Engineer: The target is an antibiotic biosynthesis monooxygenase from Sphingomonadaceae, possibly just one domain of it, and the binder is a nanobody.

Target sequence: MISLMSVHTVAPGREEEYVAIQRMLWAKTWELEPETVRYEHYRATKPGQFVSILTFKDLAAFLEHQIADYHDDVAWDGLFIEHELQWIDPIPGAHTLAQSEIPPLPADIDEKRKVYADMLPSERPQWWGPILAHKEALA

Starting nanobody: EVKLVESGGGLVQPGGSLRLSCAASGSTLIPKLMGWYRQTPGKQRDLVADISKGGSITYGDSVKGRFTISRDNTKNTVYLQMNSLKPEDTAVYYCYGLFSADLLYWGQGTQVTVSS

Structure prediction before any mutation:
């Protein structure tokens, strides 16, 4: 499993347009991407801020979501004034999902997916022991 | 690693011109959208202009007719020609690139100052 938190700050006056976009993305993701585990969108109390929780079976499933062609039909122009993406990990004993595992990319990964994978946050904090231990065991 | 590198900022007199450029380095992948936002201290970022991979352009209302955005996909570079500059155009100008809903990248910003 891998989990990420995506935080968007939407341009003033475009919040309902963002909500409509997220409803479409939600419906398409669950229809077309069977390896989706959690794909949940929240409106935060901070002005214009929205939070999305994304959990996929593995990194390949996440990359399939990021490159999906139904994103090309979205009017992205000027929609966001700020964005953050970070890895989040289930807390053992306080979550239904296991901690994340991020195996090495497949040797035969295509260039588009490889570029998208390289865009992911590179931060690996020391408390992230299962990811660090798994990576070292595979070396 | 994808990086956005802005250049061309500086000090200019009212009525003057500047040309900003922003190159997306570290990737051959062309962003779905590239463009420019600007920010003054204490305010949210405002759209200046953006241009899609296919060439569709949007301008912020305050810059229409004065600014021209263009894009060279072979260099993965976006350009902003700024004419008839006003003191109100003084801001930090940020390049941005959108690859997906969750993969948006911002440059470090370049200062544009319009002053007598």
């Amino acid at each position: 499993m891998i989990s990420l938190m995506s935080v968007h700050t939407v341009a003033p006056g475009r919040e309902e347009e963002y909500v409509a976009i997220q409803r479409m993305l939600w419906a398409k993701t669950w229809e077309l991407e069977p390896e989706t585990v959690r794909y949940e969108h929240y409106r935060a109390t901070k002005p214009g801020q929205f939070v999305s929780i994304l959990t996929f079976k593995d990194l390949a499933a996440f990359l399939e979501h990021q490159i999906a062609d139904y994103h090309d039909d979205v009017a992205w122009d000027g929609l966001f004034i700020e964005h953050e993406l970070q890895w989040i990990d289930p807390i053992p004993g306080a979550h239904t999902l296991a901690q994340s595992e991020i195996p090495p990319l497949p040797a035969d990964i295509d260039e588009k997916r490889k570029v998208y994978a390289d865009m992911l946050p590179s931060e690996r904090p020391q408390w992230w022991g299962p990811i660090l231990a798994h990576k070292e065991a595979l070396a | 690693e994808v990086k956005l590198v802005e250049s061309g900022g500086g000090l200019v007199q009212p009525g003057g011109s500047l040309r900003l450029s922003c190159a997306a380095s570290g990737s051959t992948l062309i962003p779905k959208l590239m463009g420019w936002y600007r920010q003054t201290p204490g305010k949210q970022r405002d759209l200046v202009a953006d241009i899609s991979k296919g060439g569709s352009i949007t301008y912020g209302d305050s810059v229409k007719g004065r600014f021209t955005i263009s894009r060279d996909n072979t260099k993965n570079t976006v350009y902003l020609q700024m004419n008839s500059l006003k003191p109100e155009d003084t801001a930090v100008y940020y390049c941005y690139g959108l690859f997906s809903a969750d993969l948006l990248y911002w440059g470090q910003g370049t200062q544009v100052t319009v002053s007598s």

Where do they meet?

Analyst: The site spans target strands around S6, H8 and H83, a loop from W76 to F80, and helices carrying Q66, D72, Y116 and M119. Numbering is sequential along each chain, with no antibody scheme. Every structure and binding outcome here comes from computation rather than experiment.

Engineer: Does L103K, in CDR3, make the nanobody a weaker binder?

Analyst: Yes, far weaker in prediction. Leucine rests against the target's Q66, Y116 and M119, while the lysine mutant has no reliable docking position. A charge is probably costly in such greasy surroundings.

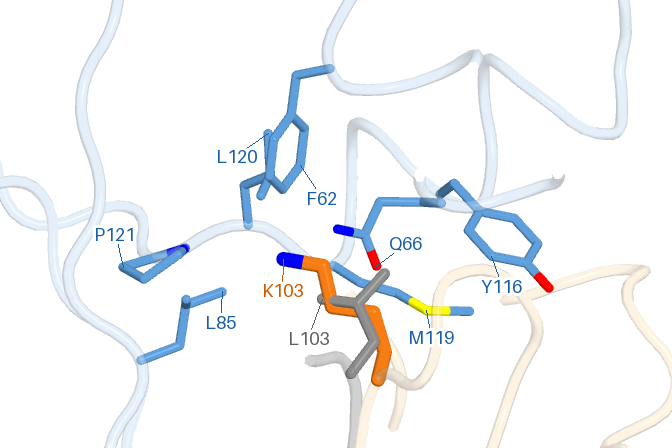
L103K overlaid on the starting pose near target Q66, Y116 and M119, with the old side chain gray, the new one orange and target residues blue. Throughout, dashed lines are the polar contacts of just the one model drawn; the text follows the consensus of the predictions, so the two can differ.

Engineer: Suppose L29R goes into CDR1. What happens to binding?

Analyst: It is predicted to weaken. Leucine lies against the target's K112, V115 and Y116. Arginine adds a hydrogen bond to Y116, but loses V115 and brings positive charge close to K112, which plausibly outweighs the gain.

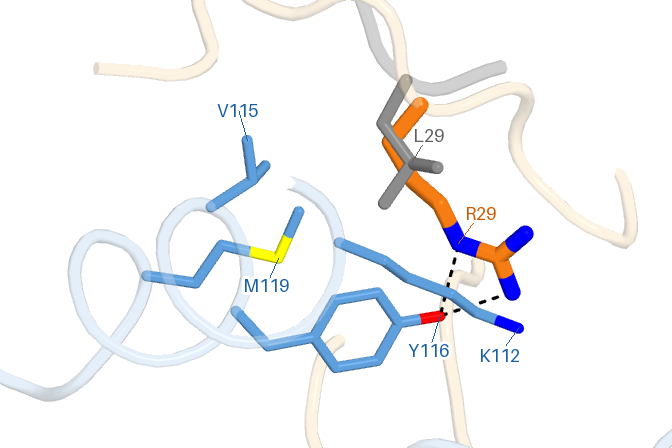
L29R beside target K112, V115 and Y116.

Engineer: If the nanobody acquires D50P in CDR2, which way does binding move?

Analyst: Sharply downward in the model. Aspartate touches the target's D77 and hydrogen-bonds to the backbone of G78. With proline, no dependable pose emerges. It cannot make that bond and may also distort the nanobody's own strand.

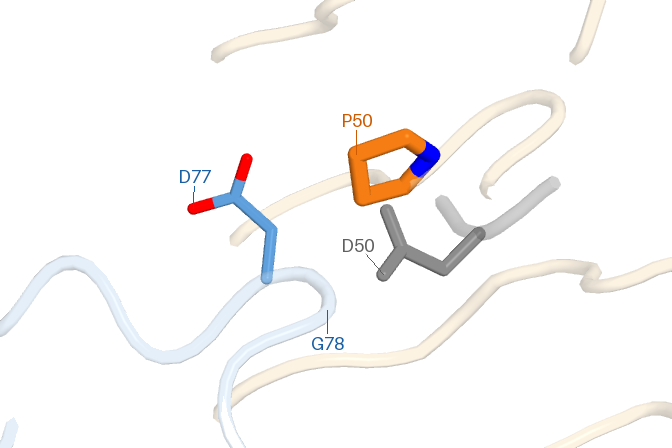
D50P beside target D77 and G78.

Engineer: What does K32G, in CDR1, do to the strength of the complex?

Analyst: It greatly weakens the predicted complex. Lysine forms a salt bridge with the target's D72, and the glycine mutant cannot be placed with confidence. Losing the charge pair and loosening the loop could both contribute.

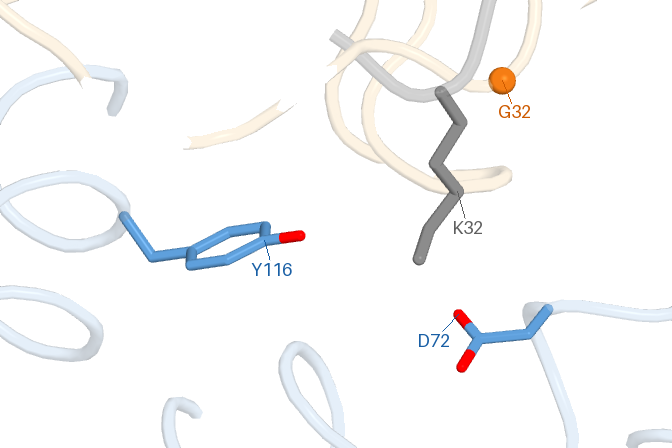
K32G near target D72 and Y116.

Engineer: Does T58R, in CDR2, weaken binding?

Analyst: Yes, the prediction is much worse. Threonine only grazes the target's D77. Arginine forms a salt bridge with it, and the binder's D102 gains contacts with target H83 and L85. However, the arginine also approaches the target's R14. Repulsion may contribute, though the contacts don't readily explain so large a drop. The starting design remains the current lead.

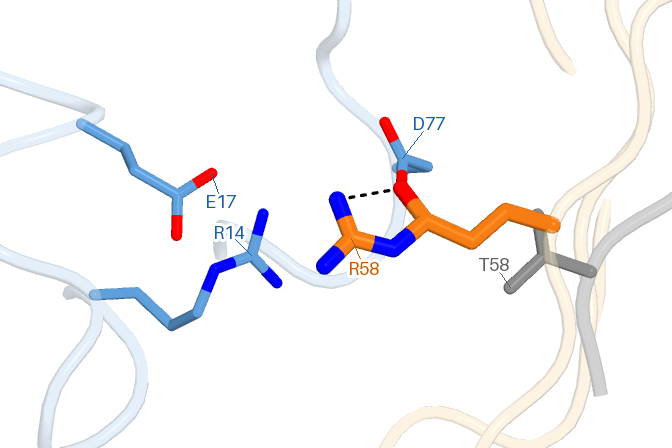
T58R among target R14, E17 and D77.

Engineer: Suppose we introduce L104I in CDR3. What then?

Analyst: Predicted binding improves, and this mutant becomes the current lead. Both side chains meet the target's F80 and H83. The new contacts come from the binder's framework residue W106, which now reaches target E82 and H83. Isoleucine branches near the backbone and suits extended chains, so it may settle this stretch against the target's strand.

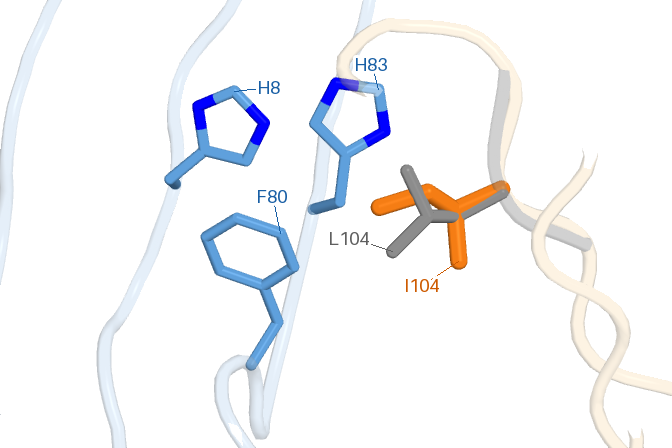
L104I beside target H8, F80 and H83.

Engineer: If the current lead acquires L103V, where does binding go?

Analyst: Downward, in prediction. Valine keeps the target's Y116 and M119 but falls short of Q66. The binder's S100 also loses its close fit against Q66, and W106 gives up target E82 and H83. Valine seems too small for the space.

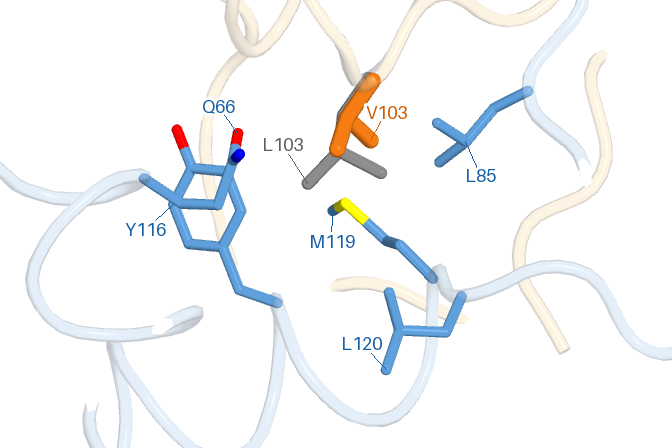
L103V near target Q66, Y116 and M119.

Engineer: What does S27Y, in CDR1, do to the complex?

Analyst: Nothing notable to its predicted strength. Serine just brushes the target's V115 and M119, whereas tyrosine lies firmly against them. Extra contact here apparently adds little, so serine stays.

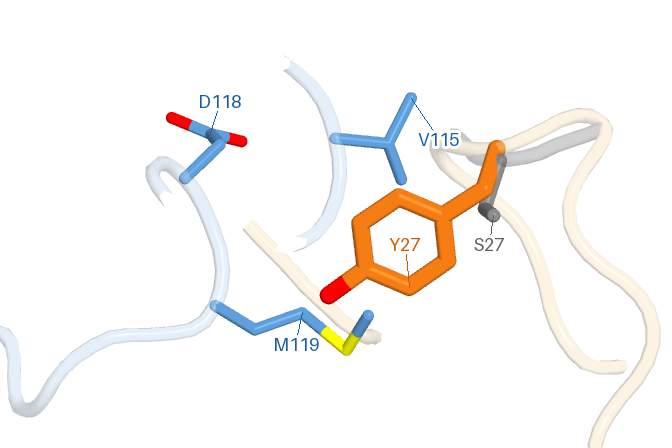
S27Y beside target V115, D118 and M119.

Engineer: Does L103I make it a weaker binder?

Analyst: No, modelled binding is about the same. Isoleucine matches leucine in size and retains the target's Q66, Y116 and M119, including the contact valine misses. The current lead keeps leucine.

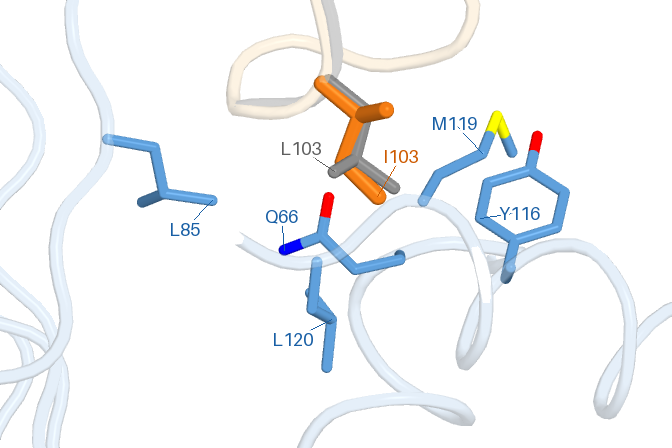
L103I among target Q66, Y116 and M119.

Engineer: Suppose S100G is introduced in CDR3. How does binding respond?

Analyst: It is expected to fall steeply. Serine sits against the target's Q66 and hydrogen-bonds to it, while glycine merely skims Q66 and Y116. The binder's D102 loses its bond to Q66 too, and framework Q44 and W106 part from target I81. That spread suggests serine helps hold the whole loop in position.

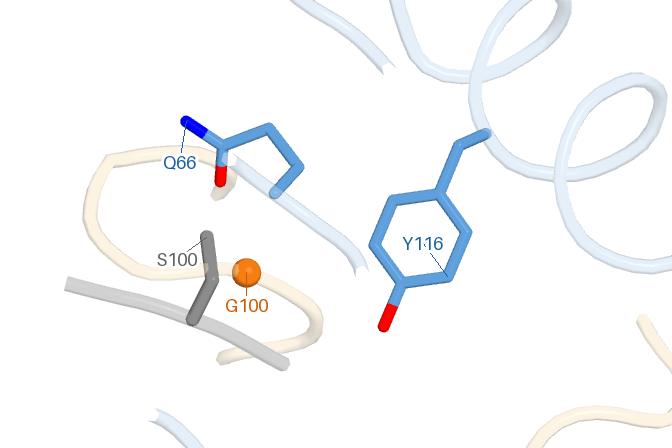
S100G near target Q66 and Y116.

Engineer: With L98I in CDR3, which direction does binding take?

Analyst: Downward, according to the model. Both residues contact the target's W76 and F80, so the contacts don't explain the loss. Leucine's shape may simply suit those rings better.

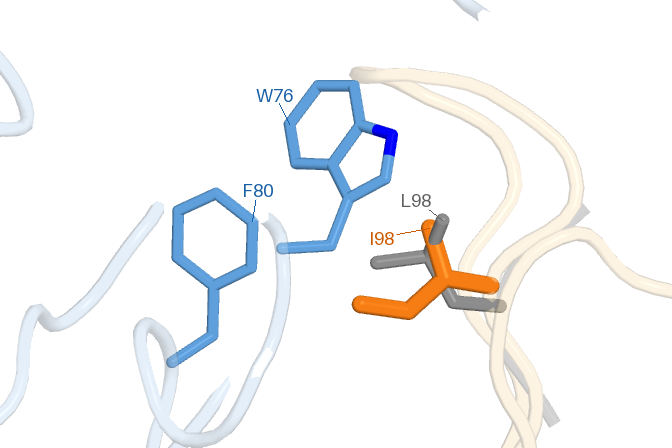
L98I beside target W76 and F80.

Engineer: What does D102K, also in CDR3, do to binding strength?

Analyst: It lowers it, in prediction. Aspartate hydrogen-bonds to the target's S6 and Q66. Lysine touches both, along with L54 and L85, but makes neither bond, and the binder's S100 fits less closely against Q66. This spot seems to need a hydrogen-bond acceptor, which lysine's side chain is not.

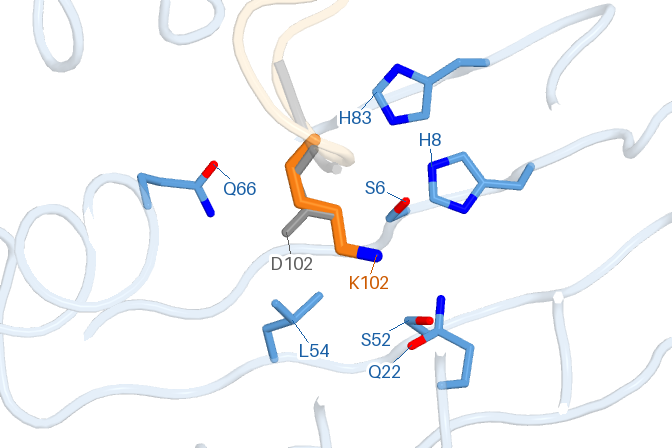
D102K among target S6, L54 and Q66.

Engineer: Does L103F make the current lead a weaker binder?

Analyst: No, a stronger one by prediction, and this mutant takes over as the current lead. Phenylalanine keeps leucine's contacts with the target's Q66, Y116 and M119 and extends to F62, L85 and L120. The ring probably fills a hydrophobic pocket that leucine only partly occupies. Elsewhere, the binder's T28 gains a hydrogen bond to target E111, while S100 sits less snugly against Q66 but stays bonded to it.

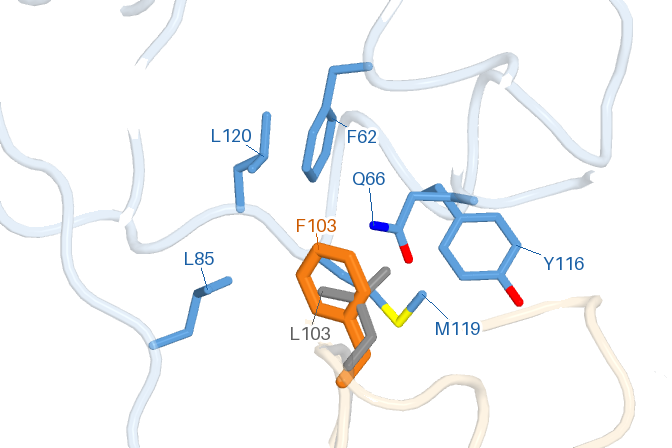
L103F among target F62, Q66, L85, Y116, M119 and L120.

Engineer: Suppose CDR3 takes A101P. What happens?

Analyst: Probably little change in computed binding. Proline preserves alanine's backbone hydrogen bond to the target's H8 and its contact with W76, and adds H71. The binder's S100 gains target Y116, but K32 loses H71, and D50 comes close to the like-charged target D77. These shifts may cancel, and alanine stays.

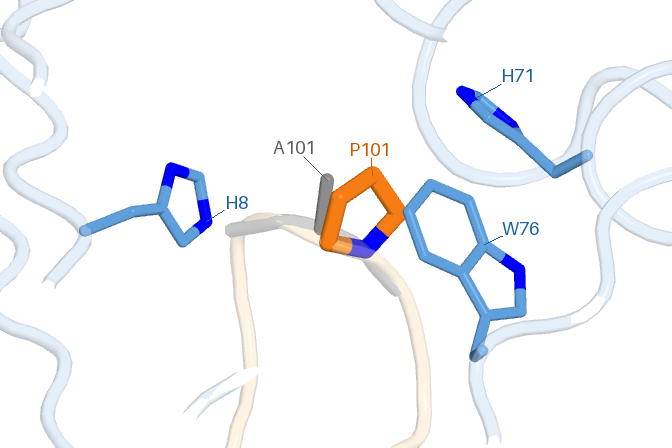
A101P beside target H8, H71 and W76.

Engineer: If the current lead acquires S100R, which way does binding move?

Analyst: The prediction moves down. In place of serine's hydrogen bond to the target's Q66, arginine bonds to that residue's backbone, touches H71 and Y116, and forms a salt bridge with D72. But the binder's K32 loses its own bridge to D72, shifting to the backbone of target D72 and V74. Arginine also nears target K112, which the binder's L29 no longer touches. It appears to displace an existing charge pair while adding repulsion.

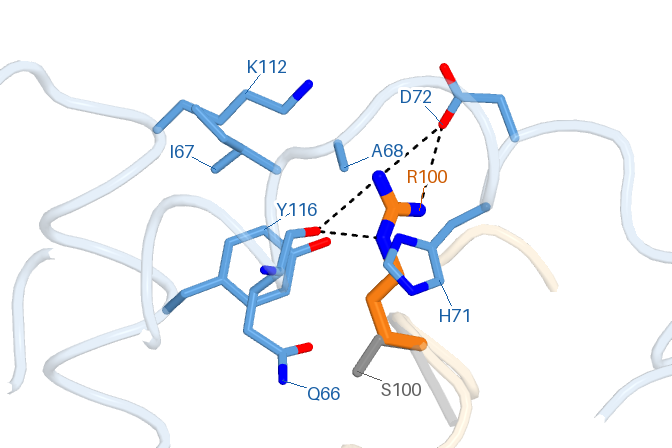
S100R among target Q66, H71, D72, K112 and Y116.

Engineer: What does D102E do to the strength of the complex?

Analyst: Nothing notable in the model. Glutamate keeps the hydrogen bond to the target's Q66, loses the one to S6, and reaches L54 and L85. Together with the lysine result, that suggests an acceptor for Q66 matters more than exact length. Aspartate is retained.

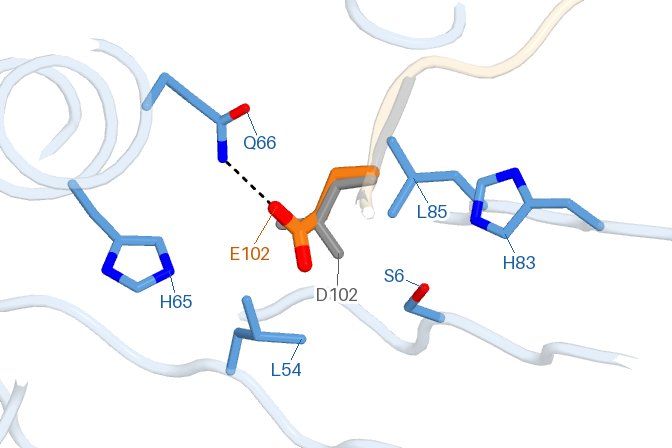
D102E among target S6, L54, Q66 and L85.

Engineer: Does F103M weaken binding?

Analyst: Yes, it is predicted to. Methionine touches the same target residues, F62, Q66, L85, Y116, M119 and L120, so contacts alone don't account for it. A flat, rigid ring may fill the pocket better than a flexible chain. Phenylalanine stays.

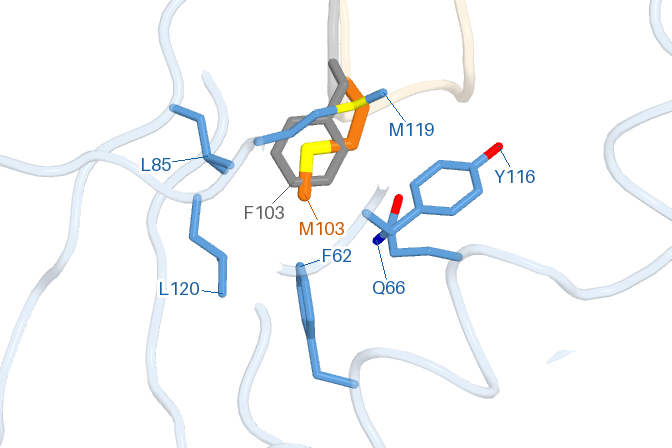
F103M among target F62, Q66, L85, Y116, M119 and L120.

Engineer: Suppose L29I is introduced. What happens to binding?

Analyst: Little change is expected. Isoleucine covers the target's K112, V115 and Y116 just as leucine does. This helix face seems to accept either hydrophobic shape, and the current lead keeps leucine.

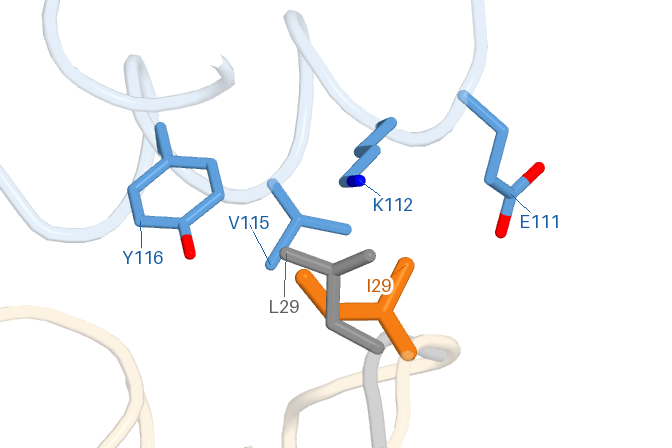
L29I beside target K112, V115 and Y116.

Engineer: Which design comes out best overall?

Analyst: The one carrying L104I and L103F. Its predicted binding is far better than the starting design's, and its interface is modelled with confidence.

Final nanobody: EVKLVESGGGLVQPGGSLRLSCAASGSTLIPKLMGWYRQTPGKQRDLVADISKGGSITYGDSVKGRFTISRDNTKNTVYLQMNSLKPEDTAVYYCYGLFSADFIYWGQGTQVTVSS

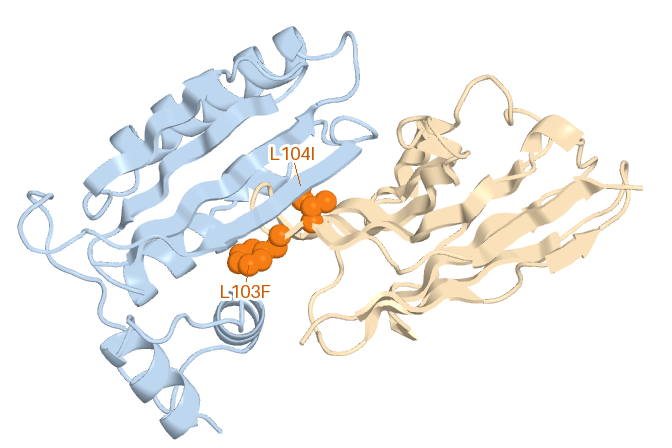
The final complex, with the target pale blue, the nanobody pale orange and the changed side chains, F103 and I104, as orange spheres.

Engineer: So what does this target want from a binder?

Analyst: The predictions favor an interface centered on CDR3. Binder position 103 does best with phenylalanine, in the pocket lined by target F62, L85, Y116, M119 and L120. Against the target's W76, F80 and H83, they favor leucine at binder position 98 and isoleucine at 104, with framework W106 alongside. Target Q66 is best served by serine at 100 and an acidic residue at 102, while 101 accepts alanine or proline.

Outside CDR3, they favor keeping the binder's K32 paired with target D72, its D50 bonded to the backbone of target G78, and leucine or isoleucine at 29.

They disfavor added positive charge at binder positions 29, 58, 100, 102 and 103, even where it brings a new salt bridge. They also disfavor glycine at 32 or 100, proline at 50, isoleucine at 98, and valine or methionine at 103. Extra contact alone is not enough: the side chain needs the right shape and should leave its neighbors' key bonds intact.